Minibinder mutations against an Ixodes homeodomain-only protein

The target was the homeodomain-only protein of Ixodes ticks, possibly one domain of it. The site centred on a helical stretch from valine to valine, whose exposed nonpolar groups lay among a few polar and acidic side chains. All structures and binding effects reported here came from computation, not experiment.

Target sequence: MSVSAIHASLQPSYRLPMVQGFQEQSLESVFQRNKNPNVSDLIILAAEVGLPVEAVKVWFEHRLARWRQSQGLPANWRMVNQ

Starting binder, 80 residues: SLADILRDAIEAYRGHARDFSPRARRVLERLLAKALDPDLSEDERLRHARNFVETLRELVREQRRRRRRRRRRRRRRRRR

The two are predicted to dock like this:
């Protein structure tokens, strides 16, 4: 059993983190492998790329919402554990 | 001071290391190595030191939350 740390949520541009290219590449690579990272995954990834955990969380929430739109789903969605 | 804070964080890391995943340990040790790397600027070393300390704090907090959740689930199952 795992606790979901991420809800798909489109974010306004002022909430989105400013990220460098190498940070963006790392975040995107992880997203392609895991659309629903747990809290520990977010902490570790944030440390690897040099961003605050909150920034990585916001990035993932927005990215997941955009992915859902590309799949023809509503952008915003709350994942229920179990 | 930052030097004192880093020393305290290293000691705390050693006390928790066996509870962390191999990936978490590799990341924390890389940050520490960068914080001590003489080839980096002082500003870079400080950045990595702060990152090490904060990341360690957050992982310890998350491990404590996970242990509490596991204990609650075990108690509920026994009470059936």
């Amino acid at each position: 059993m795992s606790v979901s740390a991420i809800h798909a949520s489109l974010q306004p541009s002022y909430r989105l983190p400013m990220v460098q290219g190498f940070q963006e590449q790392s975040l995107e690579s992880v997203f392609q492998r895991n659309k629903n990272p747990n809290v520990s995954d977010l902490i570790i990834l944030a440390a690897e790329v040099g961003l605050p955990v909150e920034a990585v969380k916001v990035w993932f929430e927005h990215r997941l919402a955009r992915w859902r739109q590309s799949q023809g789903l509503p952008a915003n969605w709350r994942m229920v554990n179990q | 001071s930052l030097a004192d804070i880093l020393r305290d964080a290293i000691e705390a890391y050693r006390g928790h290391a066996r509870d962390f995943s191999p990936r978490a340990r590799r990341v924390l040790e890389r940050l520490l190595a960068k914080a001590l790397d003489p080839d980096l600027s002082e500003d870079e070393r400080l950045r990595h030191a702060r990152n090490f300390v904060e990341t360690l704090r957050e992982l310890v907090r998350e491990q404590r939350r996970r242990r509490r959740r596991r204990r609650r689930r075990r108690r509920r199952r026994r009470r059936r």

The binder's second helix lay against target Ile44 and Glu48, and its third against target Val39, Ile43 and Ala47. Each step mutated the current lead, initially the starting design, and was compared with it. Mutated residues belong to the binder, and the partners they touch belong to the target.

Step 1. Asn51Glu + Thr55Gln + Arg73Tyr replaced a hydrogen bond to the Ala47 backbone, a packing contact with Ala47 and a faint contact with Met1. Predicted binding was much weaker. No reliable pose emerged, possibly because glutamate cannot donate a hydrogen bond as asparagine can.

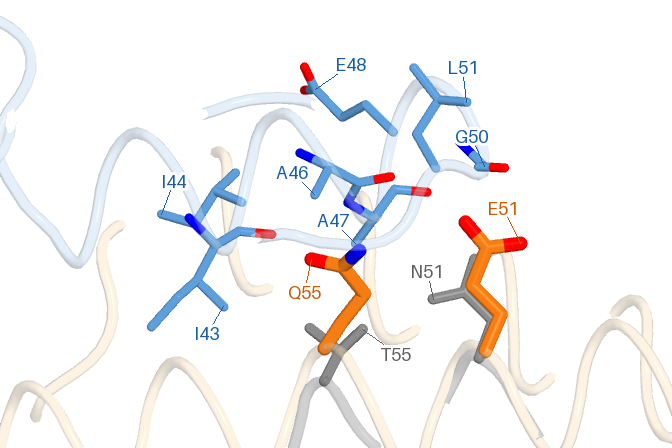
Thr55Gln + Asn51Glu overlaid on the earlier pose near target Ala47 and Glu48, with old side chains gray, new ones orange and target residues blue. In every panel, a dashed line is a polar contact in that particular model; the text goes by what most predictions agree on, which may be fewer bonds.

Step 2. Glu58Asp + Leu59Ala + Glu62Asp + Arg77Lys altered two residues resting on Ile43, one on Val39 and one without a steady partner. The set was predicted to destabilize the complex greatly. Placement became uncertain; shortening three contacting side chains probably left the nonpolar patch poorly covered.

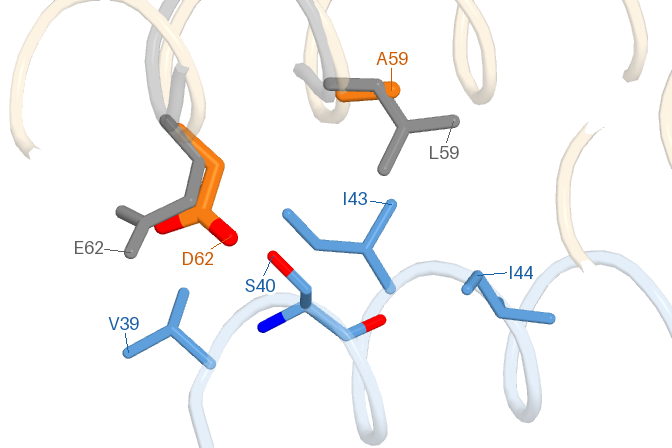
Leu59Ala + Glu62Asp overlaid on the earlier pose near target Val39 and Ile43.

Step 3. In Leu31Trp + Asn51Trp + Glu58Val + Arg77Trp, the original residues respectively grazed Ala47, hydrogen-bonded to its backbone, lay against Ile43 and had no lasting contact. Predicted binding fell sharply. The binder found no dependable position, perhaps because two tryptophans crowded the surface around Ala47.

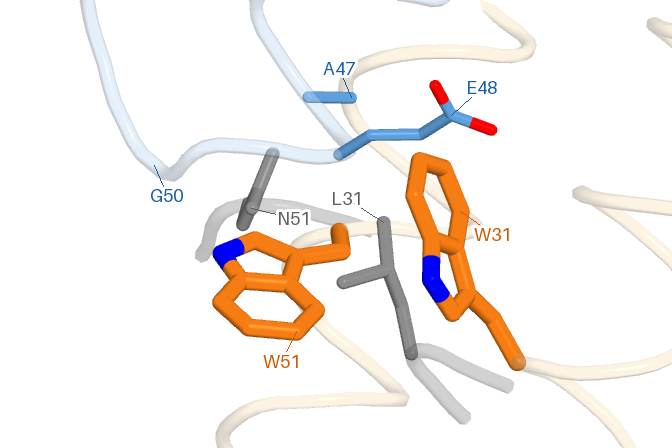
Leu31Trp + Asn51Trp beside target Ala47, Glu48 and Gly50.

Step 4. Leu59Ile + Glu62Gly + Arg73Asn + Arg77Asn changed contacts with Ile43 and Val39, a marginal one with Met1, and an unengaged loop residue. A far less stable complex was predicted. Its geometry was unresolved, but glycine offers Val39 no side chain and may have loosened the helix.

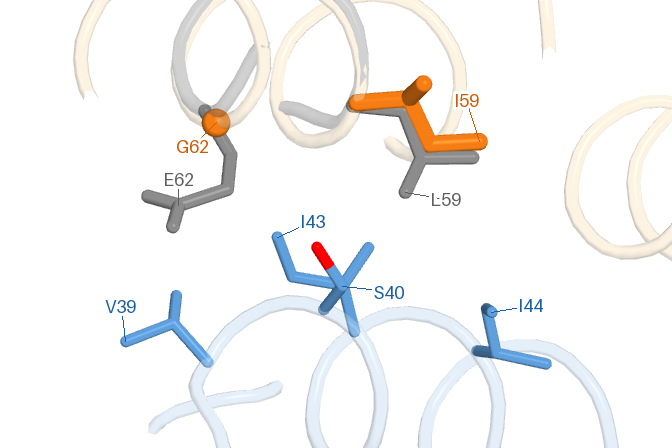
Leu59Ile + Glu62Gly overlaid on the earlier pose near target Val39 and Ile43.

Step 5. Ala24Asp + Leu31Arg + Glu62Gly affected residues that sat on Ile44, brushed Ala47 and leaned on Val39. Predicted binding was again much weaker. With no trustworthy pose, the cause remained open; a charge against nonpolar Ile44 and the helical glycine were both plausible.

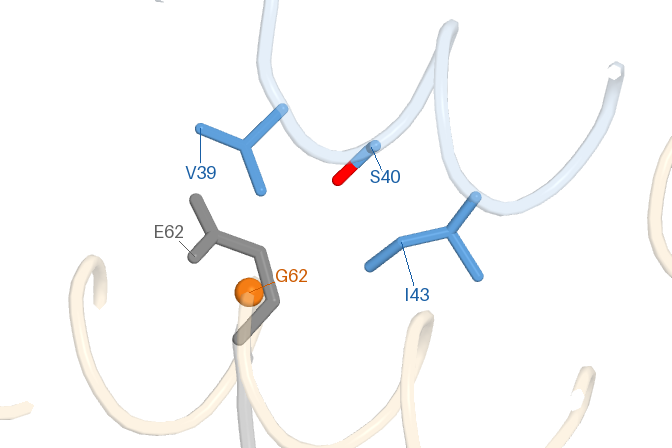
Glu62Gly overlaid on the earlier pose near target Val39, Ser40 and Ile43.

Step 6. Ser21Pro + Arg23Tyr + Glu62Arg replaced a serine skimming Ile44, an arginine that covered Ile44 and formed a salt bridge with Glu48, and the glutamate on Val39. Together they were predicted to destabilize the complex severely. No clear arrangement resulted, and removing the charge pair may have contributed.

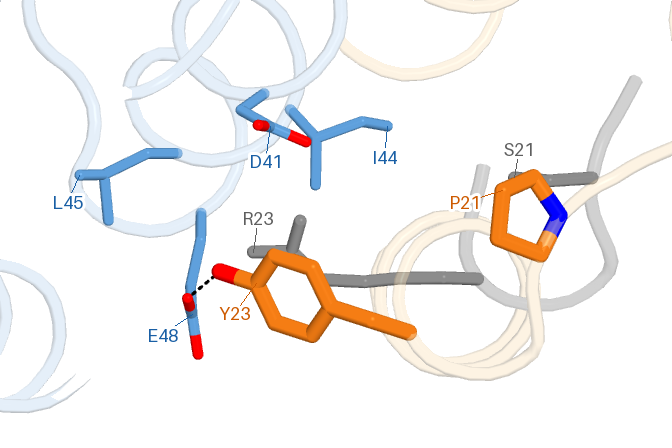
Arg23Tyr + Ser21Pro beside target Ile44 and Glu48.

Step 7. Ala24Leu + Asn51Val + Glu62Ile + Arg73Tyr acted on contacts with Ile44, the Ala47 backbone, Val39 and, faintly, Met1. The variant had far weaker predicted binding. Its pose was unreliable, suggesting that added hydrophobicity was insufficient without a matching shape.

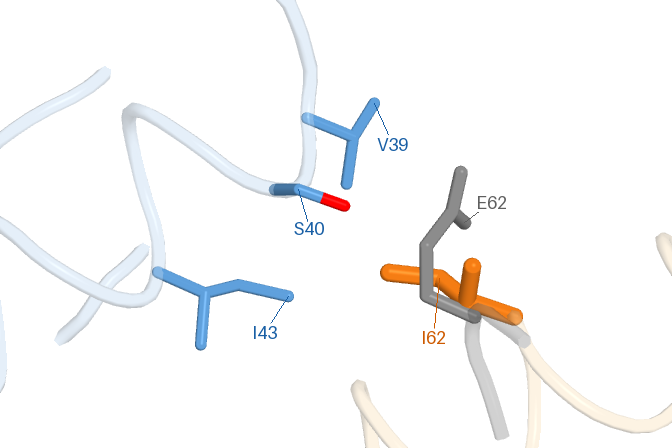
Glu62Ile beside target Val39, Ser40 and Ile43.

Step 8. Arg30Lys + Glu58Pro + Leu59Phe changed a residue at the edge of Glu48 and both residues on Ile43. Predicted stability dropped steeply. The binder could not be placed with confidence; proline, which lacks a backbone amide hydrogen, may have distorted the third helix.

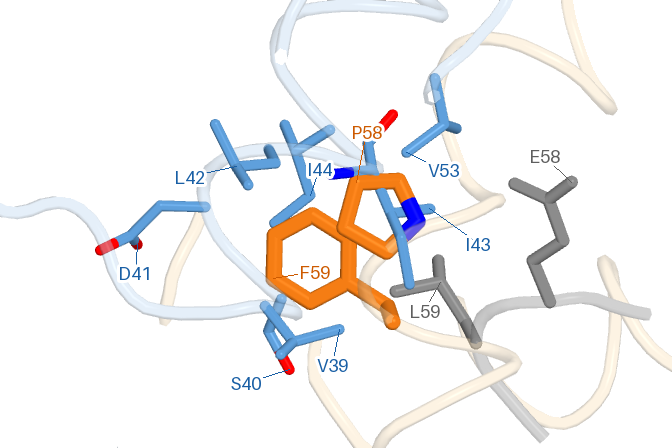
Leu59Phe + Glu58Pro overlaid on the earlier pose near target Ile43, Ile44 and Val53.

Step 9. Arg18Pro + Glu58Leu + Arg74Gly replaced the glutamate on Ile43 and two arginines without steady partners. The set was predicted to stabilize the complex and became the current lead. Leu58 touched both Ile43 and Val53, while Pro18 and Gly74 stayed unengaged. Better nonpolar coverage was a likely explanation, although no mutation was tested alone.

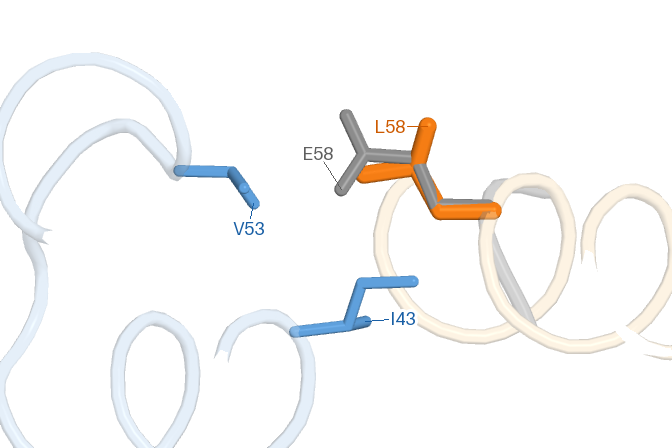
Glu58Leu beside target Ile43 and Val53.

Step 10. Leu31Tyr + Leu59Tyr + Glu62Asp altered residues that grazed Ala47, rested on Ile43 and met Val39. Predicted binding weakened greatly. No credible pose remained, and the aromatic rings may have been too large where leucines had fitted.

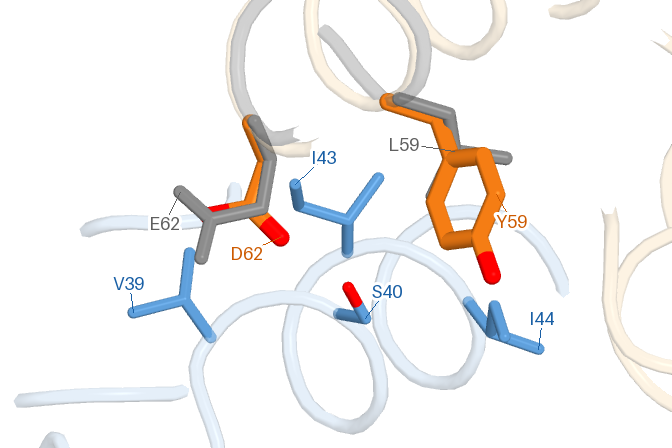
Leu59Tyr + Glu62Asp overlaid on the earlier pose near target Val39 and Ile43.

Step 11. Arg23Tyr + Val27Leu + Arg66Tyr + Arg69Tyr changed two residues on Ile44 and Glu48, including the salt bridge, and two arginines that skimmed Asn38, Ser40 or Val3. The complex was predicted to be strongly destabilized. Tyr23 and Leu27 still touched both partners, with Tyr23 hydrogen-bonding to Glu48, while Tyr66 only grazed Met1 and Tyr69 had no partner. Binder Asn51 gained packing on Ala47, but binder Ala24 left Ile44. A neutral hydrogen bond may have been a poor substitute for the charge pair.

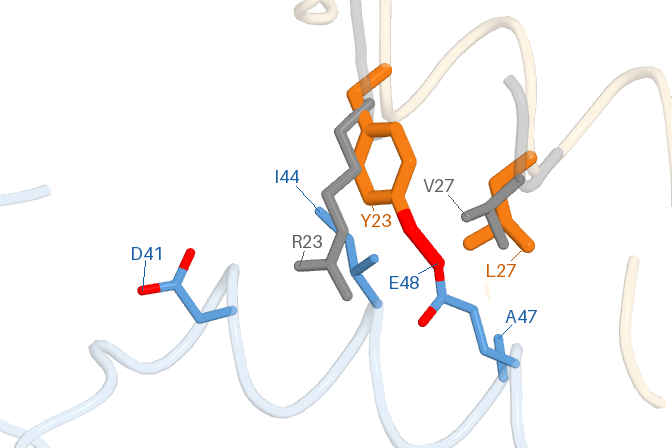
Val27Leu + Arg23Tyr beside target Ile44 and Glu48.

Step 12. In His16Tyr + Leu31Arg + Asn51Ile + Leu58Asn, the outgoing residues respectively had no steady partner, brushed Ala47, hydrogen-bonded to its backbone and covered Ile43 and Val53. Predicted binding was stronger, and all four mutations were carried forward. Arg31 hydrogen-bonded to the backbone of Ala47 and Glu48, Ile51 settled on Ala47, and binder Arg47 reached the backbone of target Gly50. Asn58 kept only Ile43, and Tyr16 remained unengaged. Carbonyls near a helix end are often free to accept hydrogen bonds, which probably suited the arginines. Leu31Arg had also appeared in step 5, so its value seemed to depend on context.

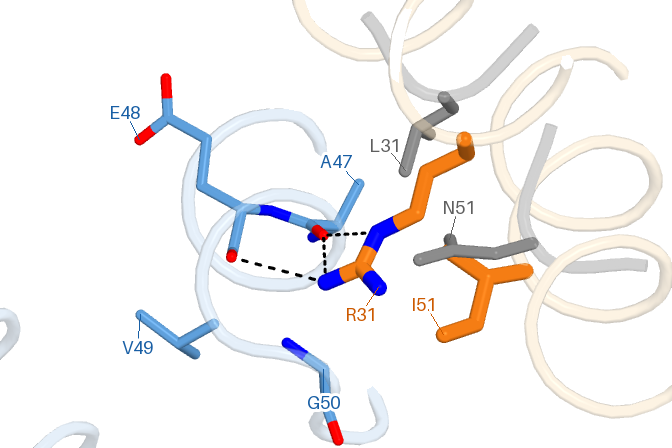
Leu31Arg + Asn51Ile beside target Ala47, Glu48 and Gly50.

Step 13. Arg31Asn + Ile51Met + Asn58Glu + Leu59Val changed the backbone-binding arginine, a contact with Ala47 and two with Ile43. A large destabilization was predicted. The pose became uncertain, and asparagine was probably too short to reach the backbone as arginine had.

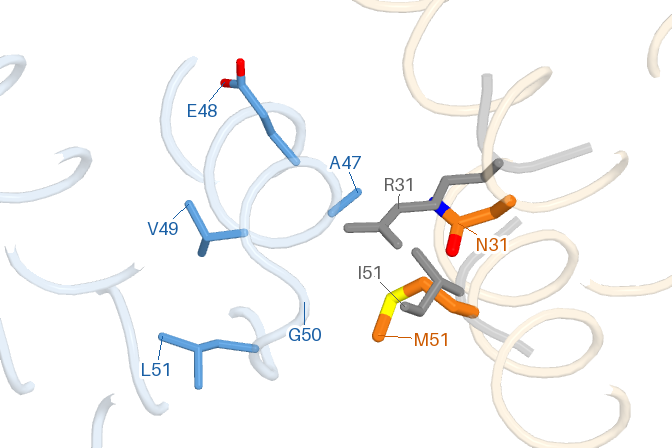
Ile51Met + Arg31Asn beside target Ala47, Glu48 and Gly50.

Step 14. Asp8Glu + Arg31Leu + Asn58Glu altered an unengaged residue, the donor to the Ala47 and Glu48 backbone, and a contact with Ile43. Predicted binding was far weaker. Leu31 merely grazed Ala47, and Glu58 stayed on Ile43. Binder Arg47 lost Gly50 and binder Ile51 lost Ala47, while binder Leu59 gained Ser40 and Ile44. The extra packing apparently did not offset the missing hydrogen bonds.

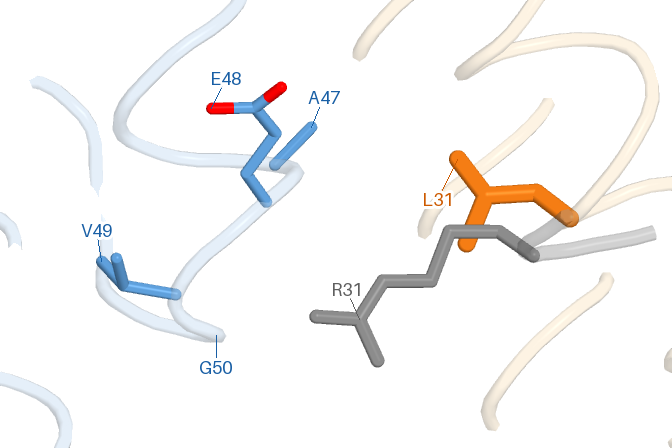
Arg31Leu beside target Ala47, Glu48 and Gly50.

Step 15. Arg23Asn + Ile51Tyr + Asn58Tyr + Leu59Val replaced the arginine on Ile44 and Glu48, the isoleucine on Ala47 and both residues on Ile43. These were predicted to destabilize the complex heavily. No dependable pose was found; the loss of the salt bridge and the added bulk could each have mattered.

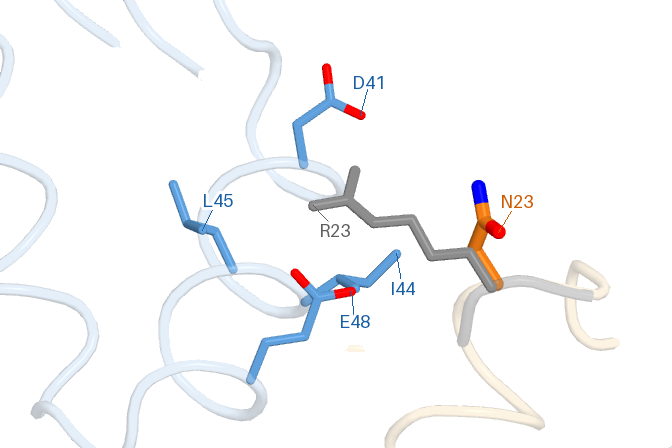
Arg23Asn overlaid on the earlier pose near target Ile44 and Glu48.

Step 16. Ser21Ile + Ala24Val + Val27Trp changed residues that skimmed Ile44, sat on Ile44, and touched Ala47 and Glu48. Predicted binding declined sharply. Ile21 had no partner, Val24 kept Ile44, and Trp27 spanned Ile44, Ala47 and Glu48, hydrogen-bonding to the last. However, the pose shifted: binder Leu59 gained Ser40, but binder Arg23 lost Ile44 and its salt bridge, and binder Arg31 lost its bond to Ala47. The added bulk probably displaced both arginines.

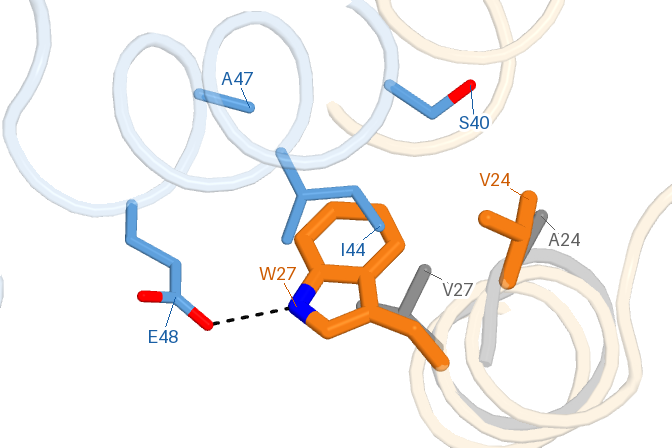
Val27Trp + Ala24Val near target Ile44, Ala47 and Glu48, with the old binder overlaid on the new pose.

Step 17. Arg31Leu + Asn58Glu + Arg66Glu acted on the backbone hydrogen bonds to Ala47 and Glu48, a contact with Ile43 and a faint one with Ser40. The predicted complex was much less stable. Leu31 hardly reached Ala47, both glutamates kept the old partners, and binder Leu59 gained Ser40. Binder Arg47 again lost Gly50. The resemblance to step 14 implicated the shared pair, probably through the hydrogen bonds, without separating its two members.

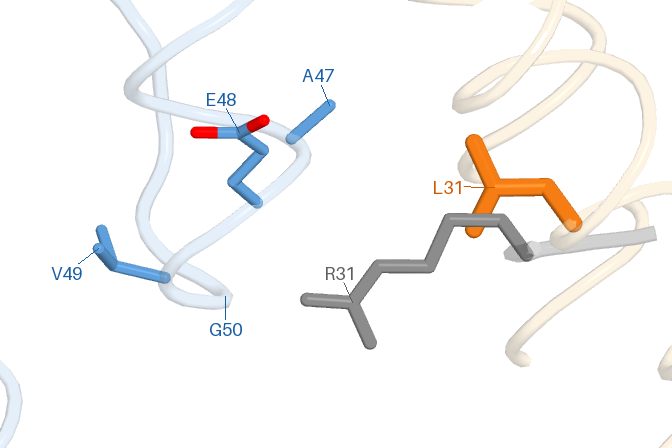
Arg31Leu beside target Ala47, Glu48 and Gly50.

Step 18. Ser21Val + Ala24Ile + Glu62Val replaced a marginal and a closer contact with Ile44, and the glutamate on Val39. Much weaker binding was predicted. Val21 had no partner and Ile24 kept Ile44, but binder Arg23 lost it. Val62 only brushed Val39, Ser40 and Ile43. Isoleucine may have crowded the arginine, and valine probably lacked glutamate's reach.

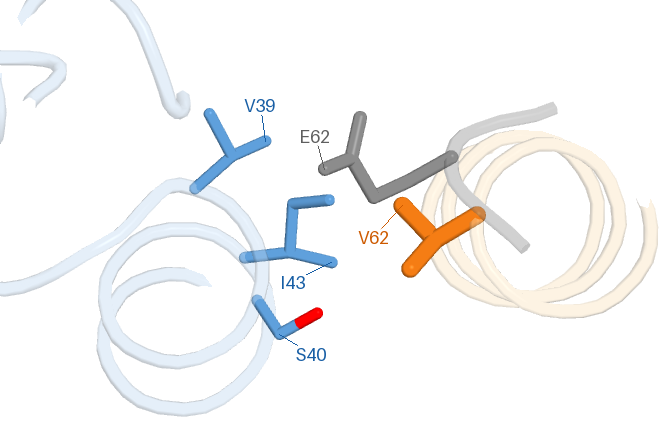
Glu62Val beside target Val39, Ser40 and Ile43.

The best design came from step 12 and carried His16Tyr + Arg18Pro + Leu31Arg + Asn51Ile + Glu58Asn + Arg74Gly. Its modelled interface was confident, and its predicted binding was far stronger than that of the starting design.

Final binder: SLADILRDAIEAYRGYAPDFSPRARRVLERRLAKALDPDLSEDERLRHARIFVETLRNLVREQRRRRRRRRRRGRRRRRR

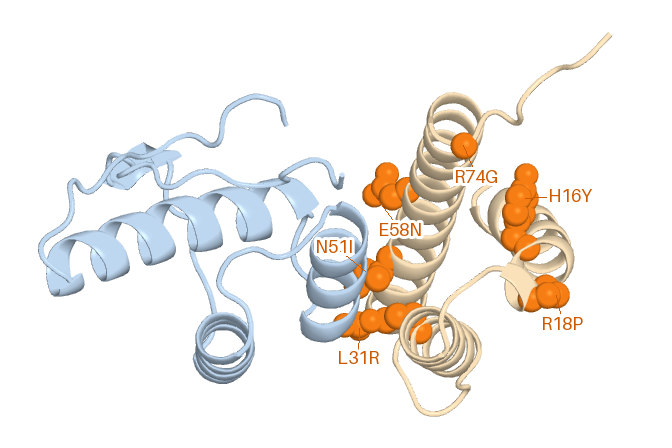
The final complex, with the target pale blue, the binder pale orange and side chains differing from the start as orange spheres.

The predictions favored arginines at the acidic end of the target helix: binder Arg23 paired with Glu48, Arg31 bonded to the Ala47 and Glu48 backbone, and Arg47 bonded to the Gly50 backbone. Beside these, they favored compact side chains, with binder Ala24 on Ile44 and binder Val27, Ile51 and Thr55 around Ala47. Target Ile43 was covered by binder Leu59 and position 58, where leucine and asparagine each appeared in an improved design, and target Val39 by the long side chain of binder Glu62. Because mutations always came in groups, these preferences remain inferences. The predictions argued against removing the arginines, enlarging binder positions 24 and 27, replacing Leu59 or Glu62, and introducing aromatic rings, glycine or proline into the helical contact face.